The surface this nanobody covers on MopA, a bacterial molybdenum-pterin-binding protein, is mostly helical, with a stretch of loop near the N-terminus alongside. It is rich in charged side chains, with hydrophobic ones scattered among them.

The target sequence: MDIKFELRYKIWLDRNGKAFGDGPLELLKNIEKNGSLSKAAKEMNMSYSQAWNLLNTIEKRLGIKLVVSKAGGENGGGSEVTDEAKALMKKYEEFREKVDNSLCSIFNEIFN

The starting nanobody: QVQLVESGGGLVQAGGSLRLSCAASERLDDFKAMGWFRQAPGKEREFVAAIGMVTEITDYADSVKGRFTISRDNNKNTISLQMNSLKPEDTAVYYCAAKTGYGYVNWNSRYDHWGQGTQVTVSS

In silico complex, binder last:
Amino acid sequence: MDIKFELRYKIWLDRNGKAFGDGPLELLKNIEKNGSLSKAAKEMNMSYSQAWNLLNTIEKRLGIKLVVSKAGGENGGGSEVTDEAKALMKKYEEFREKVDNSLCSIFNEIFN
Amino acid sequence: QVQLVESGGGLVQAGGSLRLSCAASERLDDFKAMGWFRQAPGKEREFVAAIGMVTEITDYADSVKGRFTISRDNNKNTISLQMNSLKPEDTAVYYCAAKTGYGYVNWNSRYDHWGQGTQVTVSS
């Protein structure tokens, strides 16, 4: 073939609807980095409401809490990613890396 | 701003070996993957090797399989490319690259950070 393609794909985990994927992963990583849902949302060009609704929806579908409020001290409060969320994030990252490698290998075999 | 700095290039006789290194200004865990690409004069930049930052799964271009090995050193915050059994056709500028998003590790369009390159010249 003299037509060149670039592989694009989307993948997510389903549990009564989309329950986890690249978007939720990135939001949680940004919360972990910034300690704040508001700052994480801003980095992703999301409103606070959009980010909160995403988390609330996926928490209901998963049946676990992903983010909790961090009690404020002298430096104020914030947001903290739960241990359950960190475990899911780690598994999703490993899954996602392996899928990416496999799909690219299959694509190259067939289209190159 | 992410900085990637290659080292270890040079002139070597055919059949010889070189080891390239790439130092990153950020932690390697901040990337999804890192890799090596190369470009010979008048040719398109081509994939050489990549390593995933999560499980360290590796991938190689067919032309270098069995001869080149990509590896990671978290203590030095570097990746390396061991190049053995070098051939004149391996002559190129070798670039270190890193990606922060998911996507095809073998295409340069998926890599958002690049080094300046290091010249590798293999004489016959």

Residues are numbered sequentially along each chain, not by an antibody scheme. All structures and binding effects here are inferred by computation, not observed in experiments. Each trial edits the parent sequence, meaning the best design so far, and is compared with it.

## Trial 1: Y102K

The binder's Y102, in CDR3, packs against the target's D22, L25 and R96. Should we expect Y102K to boost binding?

No, a decline is predicted, and the variant has no reliable pose. Lysine could pair with an aspartate, but it probably makes a poor substitute for a broad ring and brings positive charge near the target's R96.

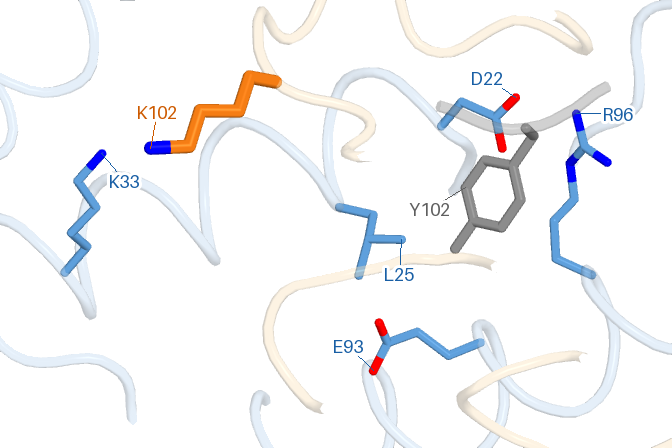
Y102K laid onto the parent's pose, with the old side chain in gray, the new one in orange, and target residues including D22, L25 and R96 in blue. These views use one predicted model apiece and draw its polar contacts as dashes; a bond that most other predictions lack is treated as absent in the text.

## Trial 2: K99H

K99, also in the binder's CDR3, only grazes the target's D100. Is K99H worth pursuing for binding?

No, it is expected to bind worse, and its placement becomes uncertain. So faint a contact explains little, though losing a positive charge near an acidic surface may matter.

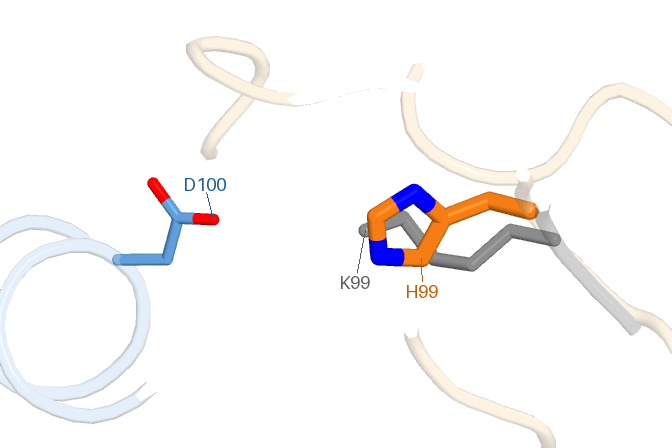
K99H beside the target's D100.

## Trial 3: T55P

In CDR2, the binder's T55 rests on the target's E94 and hydrogen-bonds to E97 through both backbone and side chain. How does predicted affinity change with T55P?

It falls, and no convincing complex emerges. Proline has neither a backbone NH nor a hydroxyl, so it likely cannot hold E97 as threonine does.

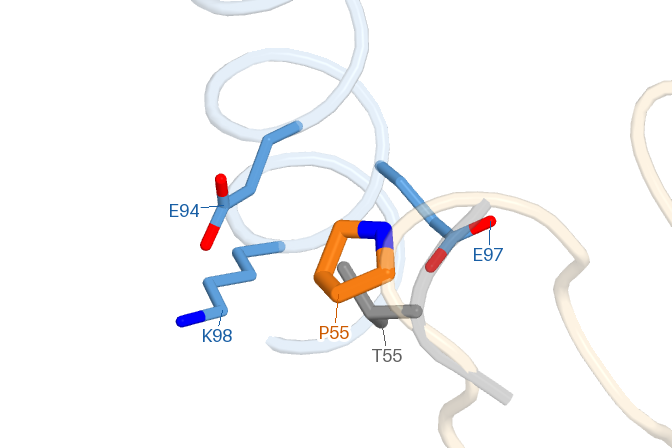
T55P laid onto the parent's pose, near the target's E94, E97 and K98.

## Trial 4: Y102D/Y104D

The binder's Y102 lies on the target's D22, L25 and R96, and its Y104 on the target's C104 and F107. Does Y102D/Y104D reduce affinity?

Yes, a reduction is predicted, with no dependable pose. Both rings give way to small, negative side chains facing an already acidic target. Either change could be responsible.

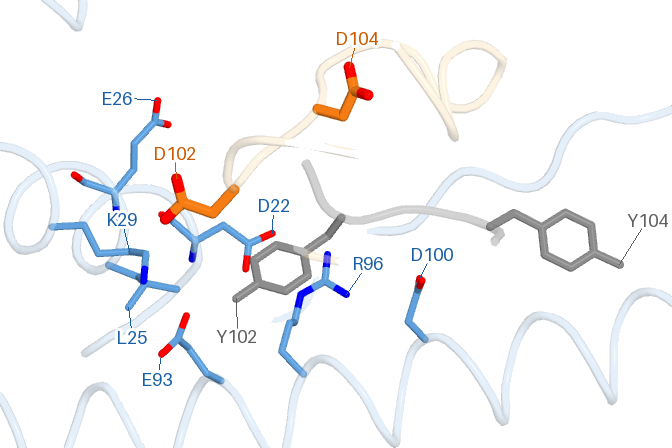
Y102D/Y104D laid onto the parent's pose, with target residues including D22, L25, R96 and D100.

## Trial 5: V54T/Y104N

V54 in the binder's CDR2 packs on the target's E93, E94 and E97, with a backbone hydrogen bond to E97, while the binder's Y104 meets C104 and F107. Would V54T/Y104N strengthen, weaken or preserve binding?

Weaken it, by this computed estimate, which leaves the pose unresolved. Both edits trade hydrophobic surface for polar groups, plausibly at a cost to packing.

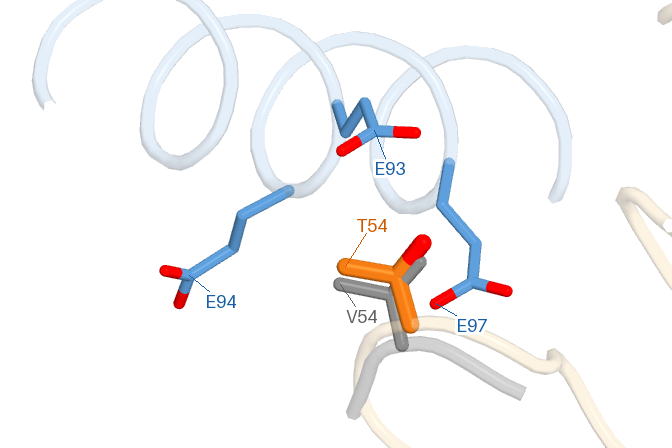
V54T with the target's E93, E94 and E97.

## Trial 6: G103K/S109D

In the binder's CDR3, the backbone of G103 hydrogen-bonds to the target's D100, and S109 to the target's E6. Is a boost likely from G103K/S109D?

No, expect a decline, with no clear binding geometry. Aspartate may repel E6, and lysine may crowd the space that glycine leaves open.

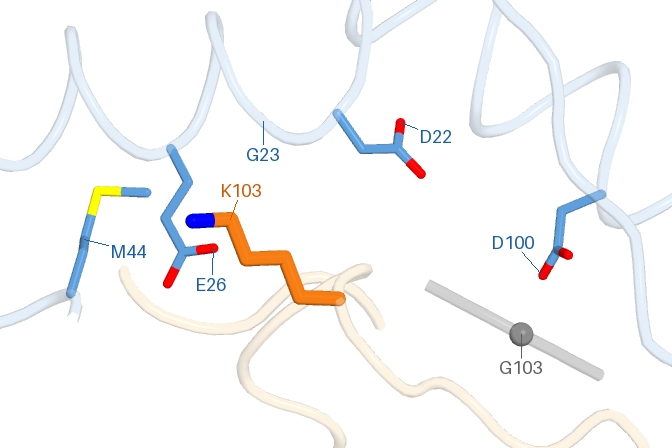
G103K laid onto the parent's pose, with target residues including D22, E26 and D100.

## Trial 7: M53Y

The binder's M53, in CDR2, reaches the target's E97 through a backbone hydrogen bond. Is M53Y worth pursuing?

No, it is predicted to bind worse, and it cannot be placed with confidence. Tyrosine can make the same backbone bond, so the contacts don't explain the loss.

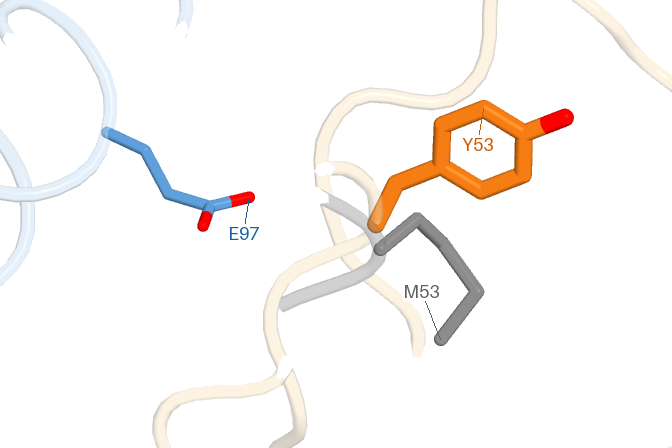
M53Y near the target's E97.

## Trial 8: E56K/G103N

E56 in the binder's CDR2 brushes the target's E97, and the binder's G103 bonds through its backbone to D100. What does E56K/G103N do to predicted affinity?

Affinity falls, and the modelled pose is unreliable. Putting lysine near a glutamate looks attractive on charge alone, but that evidently isn't enough in this pair, and the cause is unclear.

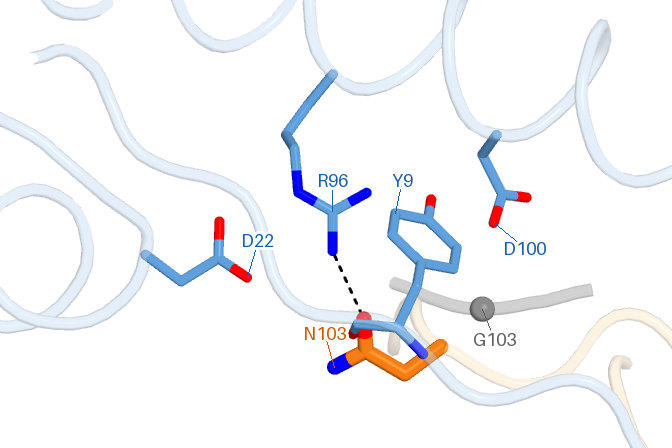
G103N with the target's Y9, D22, R96 and D100.

## Trial 9: Y102F/G103N

The binder's Y102 covers the target's D22, L25 and R96, next to G103 and its bond to D100. Does Y102F/G103N reduce affinity?

No, predicted affinity stays about the same, and the parent sequence is kept. The binder's F102 covers the same residues, suggesting that the ring matters more than the hydroxyl. Its N103 loses the bond to D100 and only skims R96. Since asparagine is tolerated here, E56K becomes the likelier culprit in the previous trial.

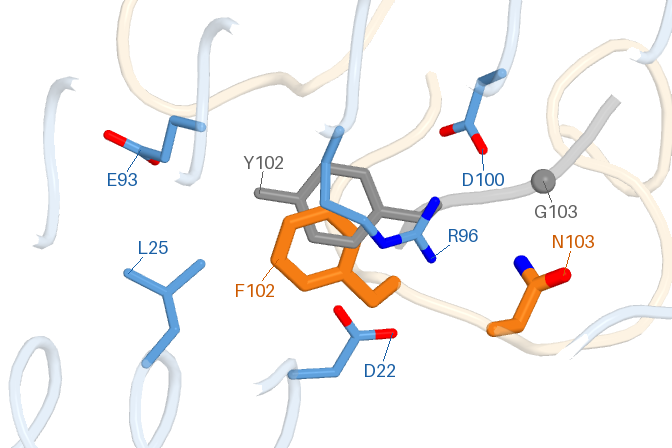
Y102F/G103N with the target's D22, L25, E93, R96 and D100.

## Trial 10: G103E/Y104T

The binder's G103 bonds to the target's D100, and its Y104 leans on the target's C104 and F107. Does G103E/Y104T strengthen, weaken or preserve binding?

The prediction is that it weakens it, with no trustworthy pose. Glutamate would bring like charge near D100, and threonine may be too small and polar for the neighboring hydrophobic patch.

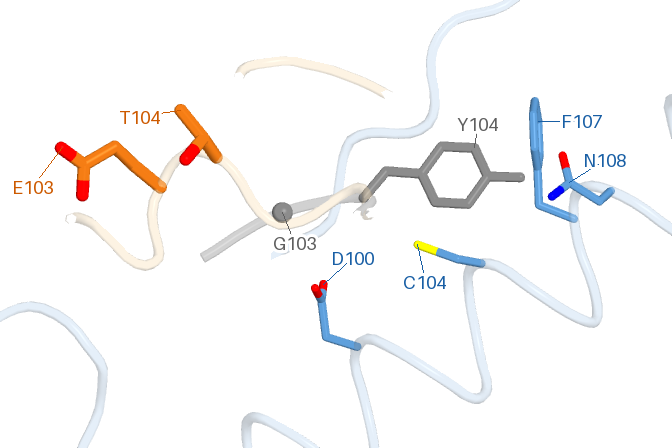
G103E/Y104T laid onto the parent's pose, with the target's D100, C104, F107 and N108.

## Trial 11: T55S/Y102D

The binder's T55 touches the target's E94 and bonds to E97, while its Y102 sits on D22, L25 and R96. Should we expect a boost from T55S/Y102D?

No, binding is predicted to decline, and the docking is uncertain. Serine keeps a hydroxyl, so the more drastic swap of a ring for aspartate is the stronger suspect, though it is not isolated.

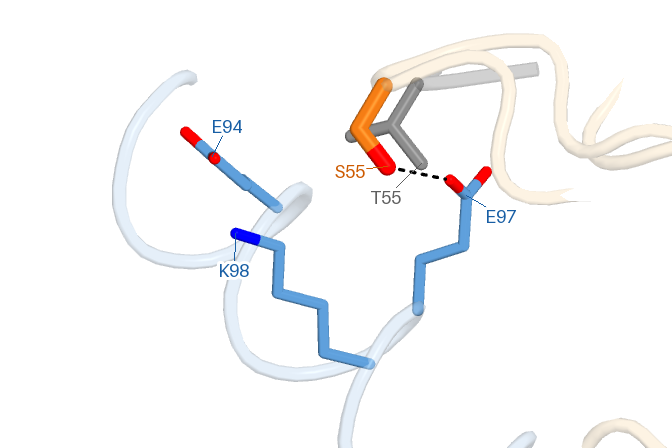
T55S with the target's E94, E97 and K98.

## Trial 12: G52F/G101R

G52 in the binder's CDR2 scarcely reaches the target's E97, and G101 in CDR3 has no stable target contact. Is G52F/G101R worth pursuing?

Yes, it is predicted to bind far better, and it becomes the parent sequence. The new F52 packs on the target's E97, D100 and N101, while R101 still makes no lasting contact. Packing on the target's K98 passes from the binder's I57 to T55, and Y102 leaves the target's L25.

The ring probably fills empty space against the helix. Arginine could also help through loop shape or long-range attraction, so neither edit gets sole credit.

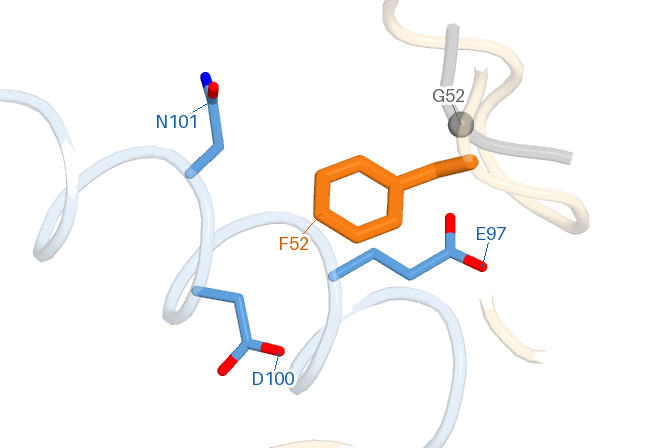
G52F with the target's E97, D100 and N101.

## Trial 13: D30W/F52I

D30 in the binder's CDR1 makes glancing contact with the target's K33, and F52 now rests on E97, D100 and N101. How does predicted affinity respond to D30W/F52I?

It falls steeply, and no credible pose remains. Isoleucine may lack the ring's reach and flat face, although the bulky tryptophan could also be at fault.

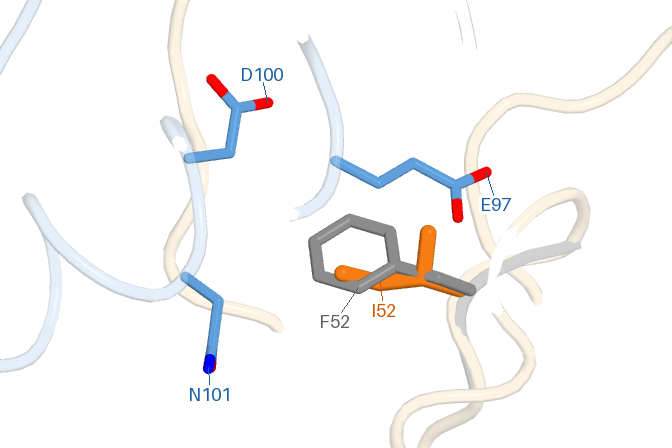
F52I laid onto the parent's pose, with the target's E97, D100 and N101.

## Trial 14: Y102N/V105P

In this parent, the binder's Y102 packs on the target's R96, and its V105 on the target's L7, Y9, D100 and C104. Does Y102N/V105P reduce affinity?

Yes, the predicted drop is large, and the binder's position is left in doubt. Asparagine removes the ring and proline constrains the backbone, so both could disrupt CDR3's packing.

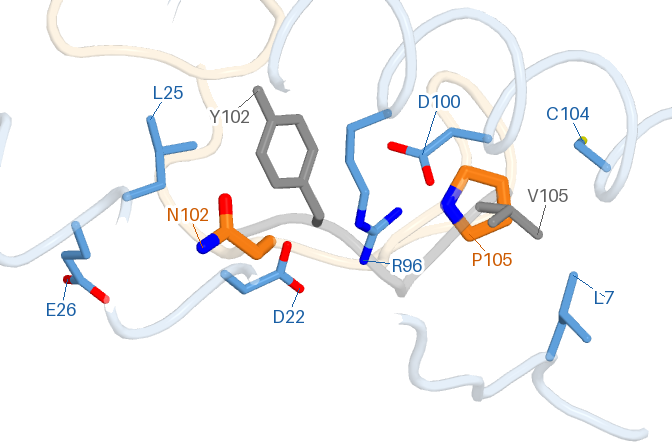
Y102N/V105P with target residues including L7, R96, D100 and C104.

## Trial 15: W107Y/N108E

The binder's W107 now only brushes the target's N101 and C104, and the binder's N108 has no persistent contact. Will W107Y/N108E strengthen, weaken or preserve binding?

Strengthen it, by this computed estimate, and both edits join the parent sequence. The binder's Y107 packs on the target's E6, while E108 still has no regular partner.

Elsewhere, the binder's Y102 regains L25 and its V105 leaves L7. Its Y104 gives up the target's R8 to pack on C104 and hydrogen-bond to the target's N108. The gain may come from this reseating of CDR3, which either edit could drive.

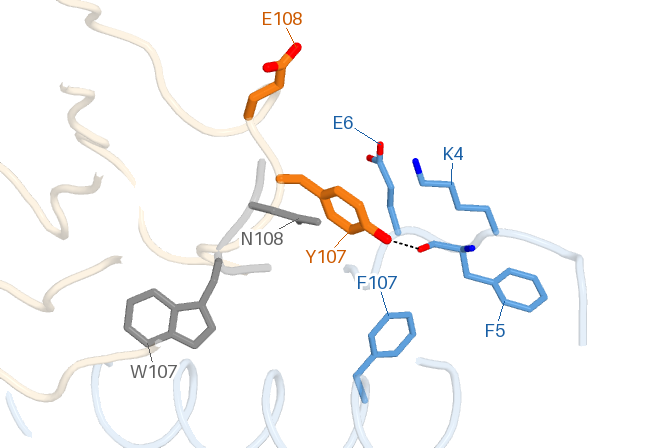
W107Y/N108E, with the parent laid onto the new pose, near the target's K4, F5, E6 and F107.

## Trial 16: F52V/Y102F

The binder's F52 spans the target's E97, D100 and N101, and its Y102 spans D22, L25 and R96. Should F52V/Y102F boost binding?

No, expect a sharp decline. The binder's V52 reaches only E97, and its M53, V54 and T55 all lose their backbone hydrogen bonds to that glutamate.

New contacts do not compensate: the binder's F102 adds E93 and E97, K32 forms a salt bridge with E93, Y107 reaches L7, and S109 bonds to E6. Because Y102F was tolerated earlier alongside G103N, the likelier cause is valine failing to seat CDR2.

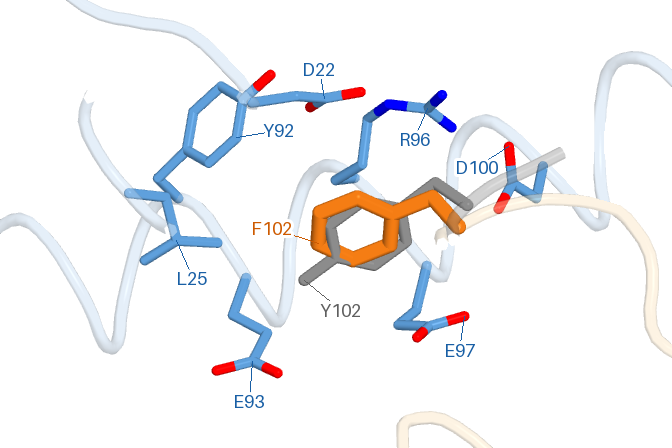
Y102F with target residues including D22, L25, E93, R96 and E97.

## Trial 17: Y104L

The binder's Y104 packs on the target's C104 and N108 and hydrogen-bonds to the latter. Is Y104L worth pursuing?

Yes, it is predicted to bind better, and it is carried forward. The binder's L104 packs on the target's L7, Y9 and C104. Its Y107 also reaches L7, and I57 takes K98 back from T55, while M53 loses its backbone bond to E97.

This edit stands alone, so the gain is its own. Leucine seems to fit the hydrophobic patch well enough to outweigh the lost hydrogen bonds.

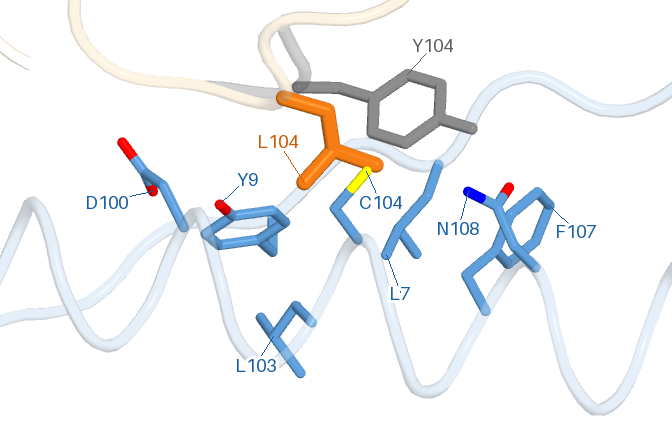
Y104L with target residues including L7, Y9, C104 and N108.

## What this target wants

The best design carries G52F/G101R/Y104L/W107Y/N108E. It has a confidently modelled interface and is predicted to bind far better than the start.

Its sequence: QVQLVESGGGLVQAGGSLRLSCAASERLDDFKAMGWFRQAPGKEREFVAAIFMVTEITDYADSVKGRFTISRDNNKNTISLQMNSLKPEDTAVYYCAAKTRYGLVNYESRYDHWGQGTQVTVSS

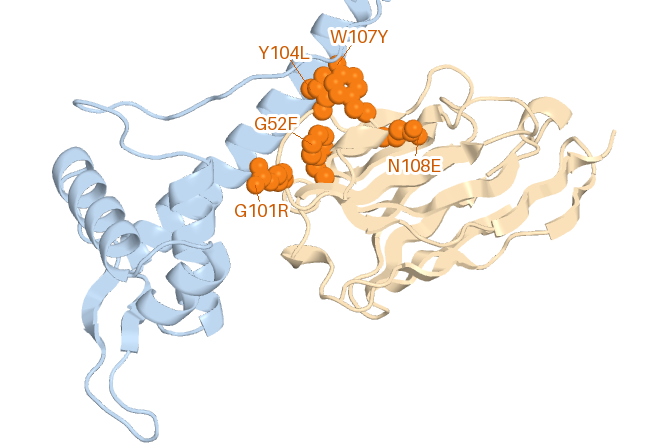
The whole final complex, with the target in pale blue, the binder in pale orange, and side chains that differ from the start as orange spheres.

In CDR2, the predictions favor phenylalanine at binder position 52, lying across the target's E97, D100 and N101. Variants with isoleucine or valine there fare far worse, though each has a second edit. The binder's V54 and T55 hold E97 through backbone hydrogen bonds, and I57 covers K98 and N101.

In CDR3, they favor an aromatic ring at 102 against the target's D22, L25 and R96, and leucine at 104 against L7, Y9 and C104. Glycine at 103 keeps its bond to D100, although asparagine is tolerated in one pairing. Y107 and S109 engage the target's loop around E6. The binder's R101 and E108 arrive in favorable pairs, but their own value is untested.

The predictions discourage charged or small polar residues at binder position 102, proline at 55, and the edits M53Y and K99H. Paired edits also argue, less directly, against small polar or acidic residues at 104, charge at 103 and proline at 105. Charged as this surface is, the modelled gains seem to come mainly from well-fitted packing.